# Substitutions in a nanobody against a TetR family regulator

The target is a TetR family transcriptional regulator from Pseudomonadota.

Target sequence: MNPTTLPPAPHKVRGRGRPPKDISEQQDIRHQLIQAGIIALTEKGFGASGLDDILRGAGVAKGSFYHYFENKEDFGIAVIRGYACYFDAKLARWLDDDTYPPVQRLRHFVEDAKTGIIRFDYTRGCLIGNLGQELAILPTSFHQELRAVLAGWECRVATCLTAAFDTPSPACGHICQRWAEFFWIGWEGAILRAHLERSVRPMSLFSEIFLEMVEAGCDLKG

Starting nanobody, numbered sequentially along the chain: EVQLVESGGGLVQPGGSLRLSCAASGRISIFLFMAWYRQAPGKGRELVAGIFADGDTDYADSVKGRFTISRDNAKNTLYLQMNSLRPEDTAVYYCAAKVPDDDFFDNFDPENMDYWGQGTLVTVSS

The two are predicted to dock like this:
């Protein structure tokens, strides 16, 4: 079996590096701001991201910002939720693809993530993990949002892994929940290391060990 | 490969209502954004209404207050409720969807959508 083969993605050709010219005519300003915020917070973090710089990058006037958001904290919460919406759909794309076995679905997610970090030259990590490293300076309201996002991601992985068992049981649910929590603990650390090393090696190392553990556990239980 | 199939188009008098449906052959939970576009004769496709995976919506100014977009992940279906229809709403209506990719700020021009339906004709005429 070739575990590194990704399923075909929809074919799209896009240019690189050019700001969209007609985005304001085809996309509402609130979503433009959230997208710019995701990029800024992912690349620079909350503390280093100035509101004026985000507005300039999005091509949006400051008055338009305050039509949608009360302040930077309100905006940051919307950015976290927007990223969660985006990433939840990414997880669903891979983990809900029942044409593949559950462990292979998670492997596909991992391979797609490795492709993505390379495409952006290791400049983009996980927004949730990055903000988690900033907790001391973040508004308290962010803590609950970050926990909720991670809980949802854990649920998706646990659900996927539960499908790997031939005879589901309550014990399967408990084991898969623990595996899902460990996955996100290790995966966030692997992403951190991948940025530091400018290499997917940590992501490969963690995921290979994790998937071997899961496969061995499924064989013994099933 | 997901297929999108629209239905519900037809002839309706001004002031009338129609409900368009877009049935997907797979799970729509994988889409970051789904939308209805329309194309009148001799014009380009324009966004009518869009809905993000979290339920957030975006409407063209010309349809605000009259049209409502919704999605039902359990039925893998996107809907457009069109009320108070006008002759200017006459067009072929297309369902479209975009999967998430690595670029968070892709615009939603028609050229950036990943999947398209075949279209359903809506004619608003006496």
């Amino acid at each position: 079996m070739n575990p590194t083969t990704l399923p075909p993605a929809p074919h799209k050709v896009r240019g690189r590096g050019r700001p969209p010219k007609d985005i304001s005519e085809q996309q509402d300003i609130r979503h433009q701001l959230i997208q710019a915020g995701i990029i800024a917070l992912t690349e620079k973090g909350f503390g280093a991201s100035g509101l004026d710089d985000i507005l300039r990058g999005a091509g949006v006037a400051k008055g338009s910002f305050y039509h949608y958001f009360e302040n930077k904290e309100d905006f940051g919460i919307a950015v976290i939720r927007g990223y969660a919406c985006y990433f939840d759909a990414k997880l669903a794309r891979w983990l809900d693809d029942d044409t593949y076995p559950p462990v292979q679905r998670l492997r596909h997610f991992v391979e797609d993530a490795k492709t993505g970090i390379i495409r952006f030259d290791y400049t983009r990590g996980c927004l949730i993990g990055n903000l988690g490293q900033e907790l001391a300076i973040l508004p308290t309201s962010f803590h609950q949002e970050l926990r909720a996002v991670l809980a949802g991601w854990e649920c998706r992985v646990a659900t996927c892994l539960t499908a790997a068992f031939d005879t589901p049981s309550p014990a399967c649910g408990h084991i898969c929940q623990r595996w899902a929590e460990f996955f996100w603990i290790g995966w966030e650390g692997a992403i951190l290391r991948a940025h530091l090393e400018r290499s997917v090696r940590p992501m490969s190392l963690f995921s290979e060990i994790f998937l071997e553990m899961v496969e061995a556990g499924c064989d013994l239980k099933g | 490969e997901v297929q999108l199939v629209e239905s519900g188009g037809g002839l309706v008098q001004p002031g009338g209502s129609l409900r368009l449906s877009c049935a997907a052959s797979g799970r729509i939970s994988i889409f970051l954004f789904m939308a209805w576009y329309r194309q009148a004769p001799g014009k380009g496709r324009e966004l009518v209404a869009g809905i993000f995976a979290d339920g957030d919506t975006d409407y063209a100014d010309s349809v605000k207050g009259r049209f409502t977009i919704s999605r039902d992940n359990a039925k893998n279906t996107l809907y457009l409720q069109m009320n108070s229809l006008r002759p200017e709403d006459t067009a072929v209506y297309y369902c479209a969807a975009k999967v998430p990719d690595d670029d968070f700020f892709d615009n939603f021009d028609p050229e950036n959508m990943d999947y398209w339906g075949q279209g359903t004709l809506v004619t608003v005429s006496s």

All structures and outcomes here are computed predictions rather than measurements.

## Step 1: P100→G and D101→Y

In the binder's CDR3, P100 rests against target Y86, A89 and K90 and makes a backbone hydrogen bond to R93. Its neighbour D101 has a salt bridge to target R14 and a backbone hydrogen bond to Y86.

The variant ranks far lower than the start, with no reliable pose. Glycine may loosen a loop that proline held in shape, though the tyrosine could also be responsible.

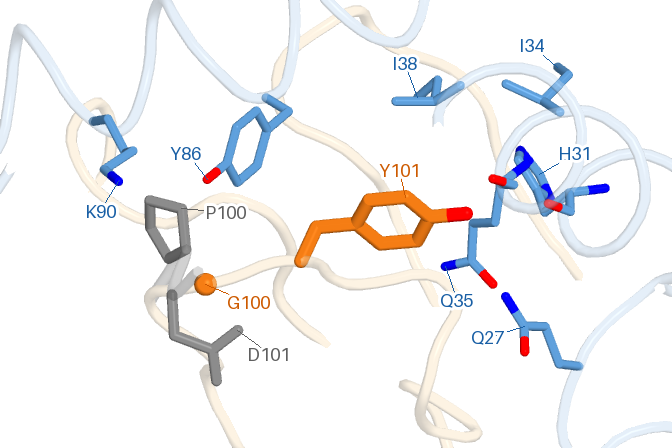
P100→G and D101→Y overlaid on the earlier pose near target Y86 and K90, with old side chains gray, new ones orange and target residues blue. Only one of the repeated predictions is pictured each time, with dashes for its possible hydrogen bonds; the discussion ignores those that don't recur across predictions.

## Step 2: D102→P and F105→I

Binder D102 lies against target G116, R119 and F120, pairing its charge with R119, while F105 contacts target I39.

This pair underperforms badly in silico, and its placement is uncertain. Proline removes a charge and restricts the backbone, which could distort CDR3, but neither substitution is tested alone.

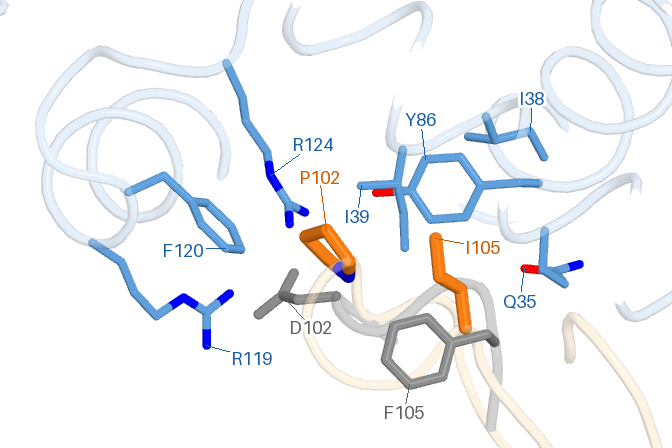
D102→P and F105→I with target I39, R119 and F120.

## Step 3: R27→Y, L32→R and P100→M

In CDR1, R27 touches target D96 and L32 covers target C85 and Y86. Binder P100 sits on the same helix as L32.

The ranking falls far below the start, and no dependable pose emerges. Arginine may suit the leucine's largely nonpolar patch poorly, and losing the proline is again a suspect.

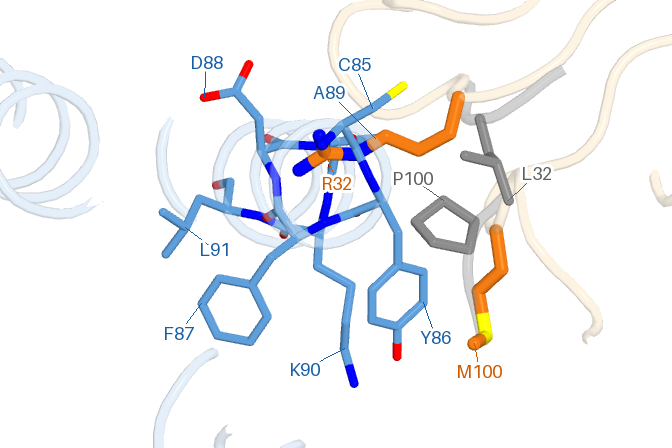
L32→R and P100→M overlaid on the earlier pose, beside target C85, Y86 and A89.

## Step 4: F31→H and F104→L

Binder F31 only grazes target A89, whereas F104 nestles among target I38, Y83 and Y86.

Together the substitutions rank far lower. There is no trustworthy pose to inspect, but leucine plausibly fills that aromatic, hydrophobic site less well than a phenyl ring. The histidine may contribute too.

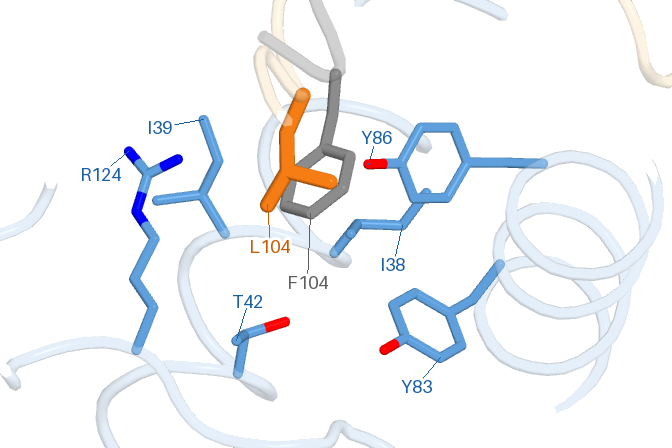
F104→L among target I38, Y83 and Y86.

## Step 5: I30→M and F31→W

In CDR1, I30 leans on target A92 and R93, next to F31 and its marginal contact with target A89.

This variant underperforms the start in silico. M30 retains only A92, and W31 adds no real contact. The binder shifts, losing contacts with target C85, I23 and P10. Longer or bulkier side chains may fit awkwardly against this helix.

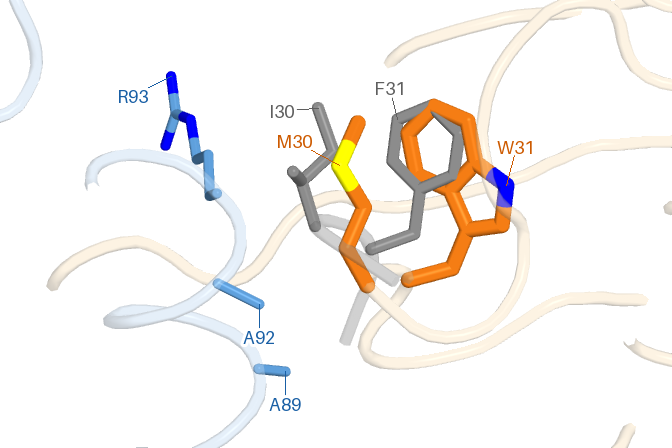
I30→M and F31→W facing target A89, A92 and R93.

## Step 6: R27→K and F105→L

These conservative substitutions alter the binder's contacts with target D96 and I39, respectively.

The ranking is essentially unchanged, so the start remains the current lead. K27 keeps D96 and adds a salt bridge to target D98, and binder S29 gains a hydrogen bond to D96. L105 merely brushes target Q35. Gains and losses may cancel, or both positions may be tolerant.

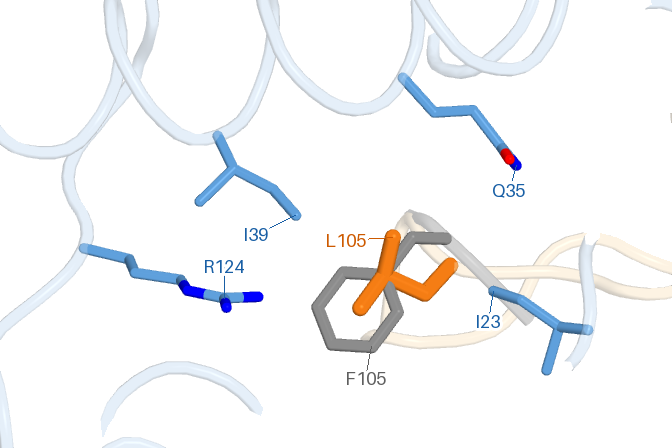
F105→L near target Q35 and I39.

## Step 7: K98→E and P100→I

Binder K98 sits close to the similarly charged target R14, while P100 lies over target Y86, A89 and K90.

The result ranks far lower and cannot be placed reliably. Glutamate should in principle suit R14, so suspicion falls on replacing the proline, a feature shared with steps 1 and 3.

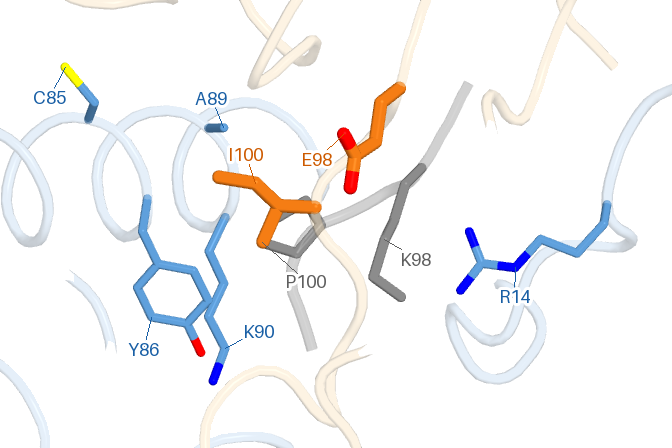
K98→E and P100→I with target R14, Y86, A89 and K90.

## Step 8: F52→H and K98→T

F52 in CDR2 rests on target H31, and binder K98 faces the positive charge of target R14.

This variant is about level with the start and is not kept. H52 still contacts H31, and T98 hydrogen-bonds to R14, although the shifted binder loses contacts at target C85 and P10. Another flat ring appears sufficient at position 52, and K98 looks dispensable.

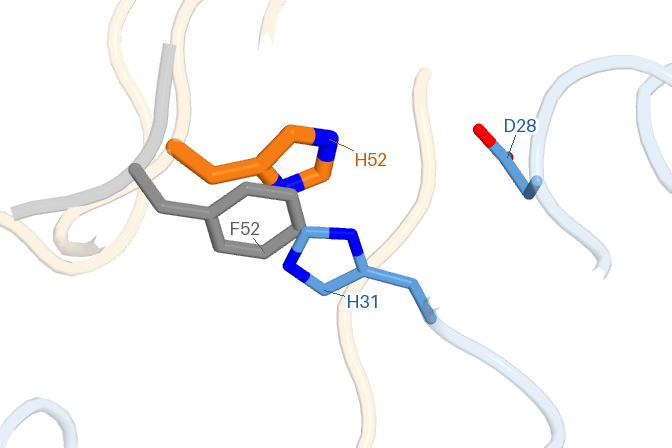
F52→H beside target D28 and H31.

## Step 9: D58→S and D106→F

D58 in CDR2 hydrogen-bonds to the backbone of target D28, bringing two acids close together. D106 in CDR3 forms a salt bridge with target R14.

The pair outperforms the start in silico and becomes the current lead. S58 just skims target Q27, and F106 makes a backbone hydrogen bond to target Q35. As the pose adjusts, binder D103 takes up a bridge to R14, F104 reaches target T42, and F105 moves from target I39 to R14. This CDR3 rearrangement may explain the gain, though the serine's share is unknown.

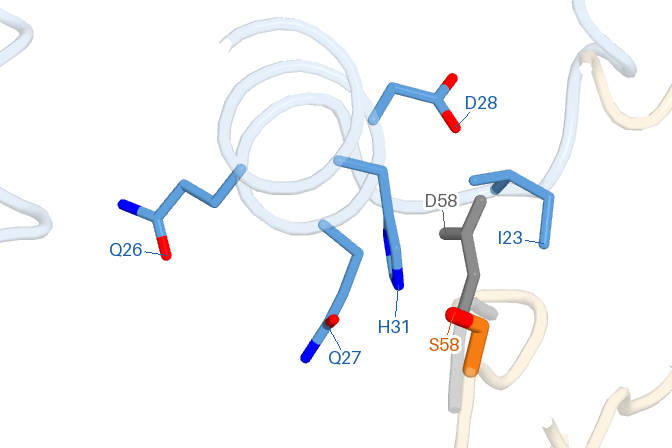
D58→S near target Q27 and D28.

## Step 10: V99→E and D101→L

Binder V99 hardly reaches target R93, and D101 interacts with target R14 and Y86.

Against the current lead, this ranks lower. E99 forms a salt bridge with R93, but L101 makes only glancing contacts, and the recent packing against target T42 and R14 disappears. The new charge pair apparently cannot offset the disturbance to the loop.

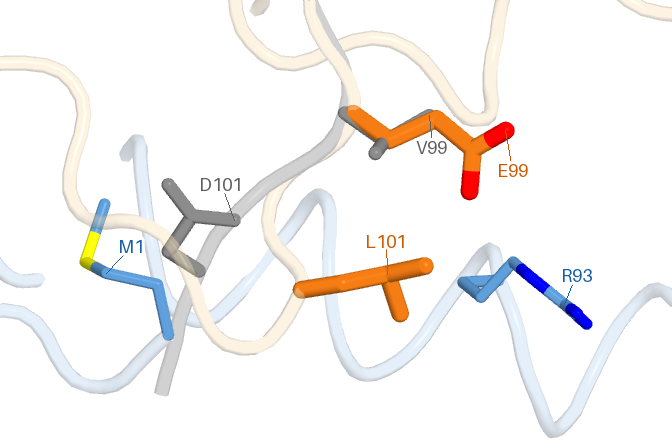
V99→E and D101→L near target M1 and R93, with the earlier binder overlaid on the new pose.

## Step 11: I30→G, D54→N and S58→D

Binder I30 contacts target A92 and R93, and D54 touches target C85. S58, which reverts to aspartate here, is at the edge of target Q27.

This combination ranks far higher, and all three substitutions carry forward. G30 makes only light contact, N54 stays on C85, and D58 settles against Q27. Binder F108 gains a backbone hydrogen bond to target D28, while D101 and D103 lose their bridges to target R14. Glycine may let CDR1 sit more comfortably, but the contacts do not explain so large a gain.

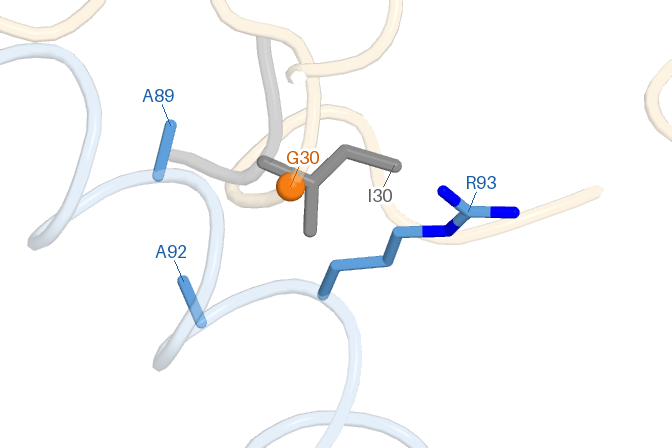
I30→G opposite target A89, A92 and R93.

## Step 12: S29→D, D58→Y and F105→T

In the current lead, S29 hydrogen-bonds to target D96, D58 meets target Q27, and F105 grazes target Q35.

The outcome is roughly a tie, leaving the current lead in place. D29 puts a negative charge beside D96, perhaps offset by a new bridge from binder R27 to that residue. Y58 keeps the Q27 contact and T105 stays peripheral, suggesting that both positions are permissive.

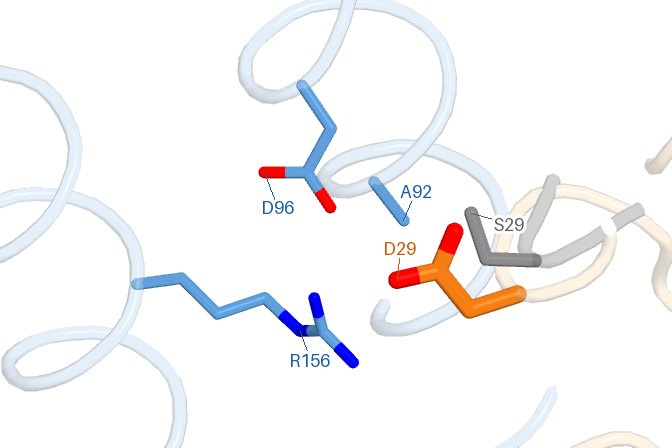
S29→D with target A92, D96 and R156.

## Step 13: S29→K, N54→L and D58→T

The three binder residues being replaced contact target D96, C85 and Q27, respectively.

In silico, the variant underperforms the current lead. K29 touches D96 without the serine's hydrogen bond, L54 spreads over target A84, C85 and D88, and T58 hydrogen-bonds to Q27. Placing leucine against the charged D88 might be costly, but the contacts give no clear cause.

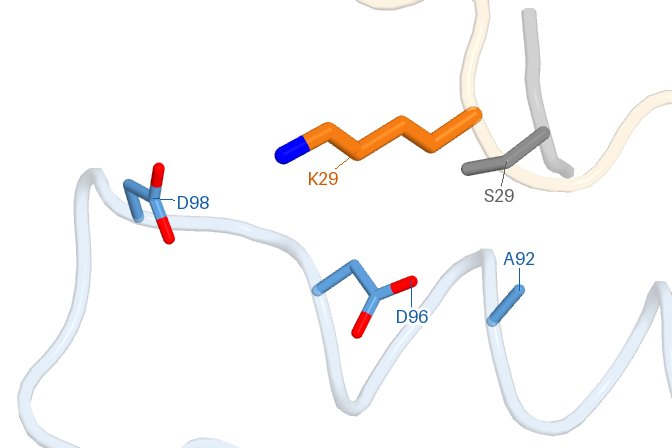
S29→K near target D96 and D98.

## Step 14: F31→Y and P100→R

Binder F31 still only brushes target A89, while P100 remains seated on target Y86, A89 and K90.

This step ranks far lower. Neither new side chain holds a consistent contact, and binder S29, L32 and F52 lose interactions as the pose moves. The proline probably helps position the wider interface, although it is never replaced alone.

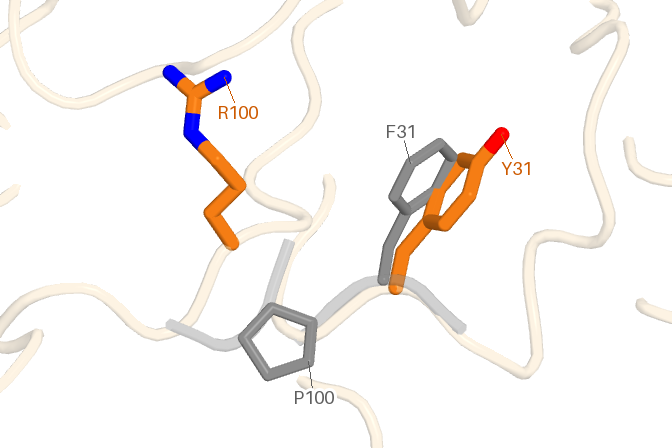
F31→Y and P100→R, with the earlier binder overlaid on the new pose and no target residue near enough to draw.

## Step 15: A53→K and F105→I

A53 in CDR2 scarcely reaches target C85 and A89, and F105 in CDR3 has only a slight contact with target Q35.

The variant ranks higher and becomes the current lead. K53 lies against target D88 and A89, while I105 remains marginal. Lysine's reach and its charge beside D88 are the likelier explanation, despite nearby target R156, but the two effects are not separated.

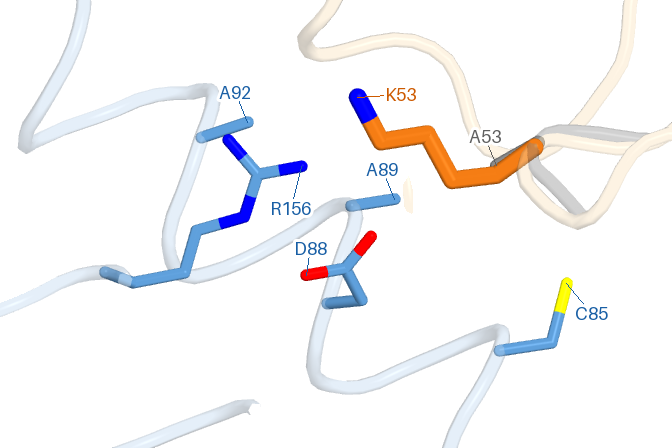
A53→K among target D88, A89 and R156.

## The best design and what the target wants

The step 15 design is the best overall, ranking far higher than the start with a confidently predicted interface. It carries I30→G, A53→K, D54→N, F105→I and D106→F.

Final sequence: EVQLVESGGGLVQPGGSLRLSCAASGRISGFLFMAWYRQAPGKGRELVAGIFKNGDTDYADSVKGRFTISRDNAKNTLYLQMNSLRPEDTAVYYCAAKVPDDDFIFNFDPENMDYWGQGTLVTVSS

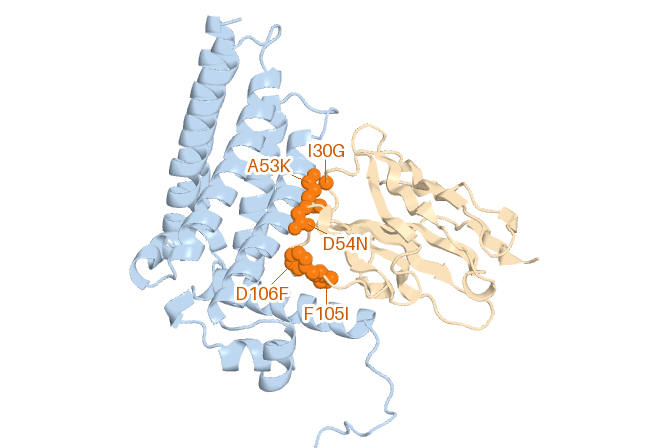
The final complex, with the target pale blue, the binder pale orange and side chains that differ from the start as orange spheres.

The predictions favor a nonpolar core around target Y86, built from binder L32, P100, F104 and F106. In the final model, F104 also contacts target I38, I39 and Y83, and F106 reaches target H31, I38 and G82. Binder F52 and F108 add rings against H31.

Around that core, they favor polar and basic side chains facing the target's acids: binder R27 at D96 and D98, S29 at D96, and K53 at D88. Glycine at binder position 30 and asparagine at 54 accompany the largest gain. Positions 58 and 105 accept varied side chains, and salt bridges to target R14 appear unnecessary.

Above all, the predictions argue against replacing binder P100. With weaker evidence, they also disfavor arginine at 32, proline at 102, and leucine at 101 or 104. Each of these came with other substitutions, so the individual roles remain inferences.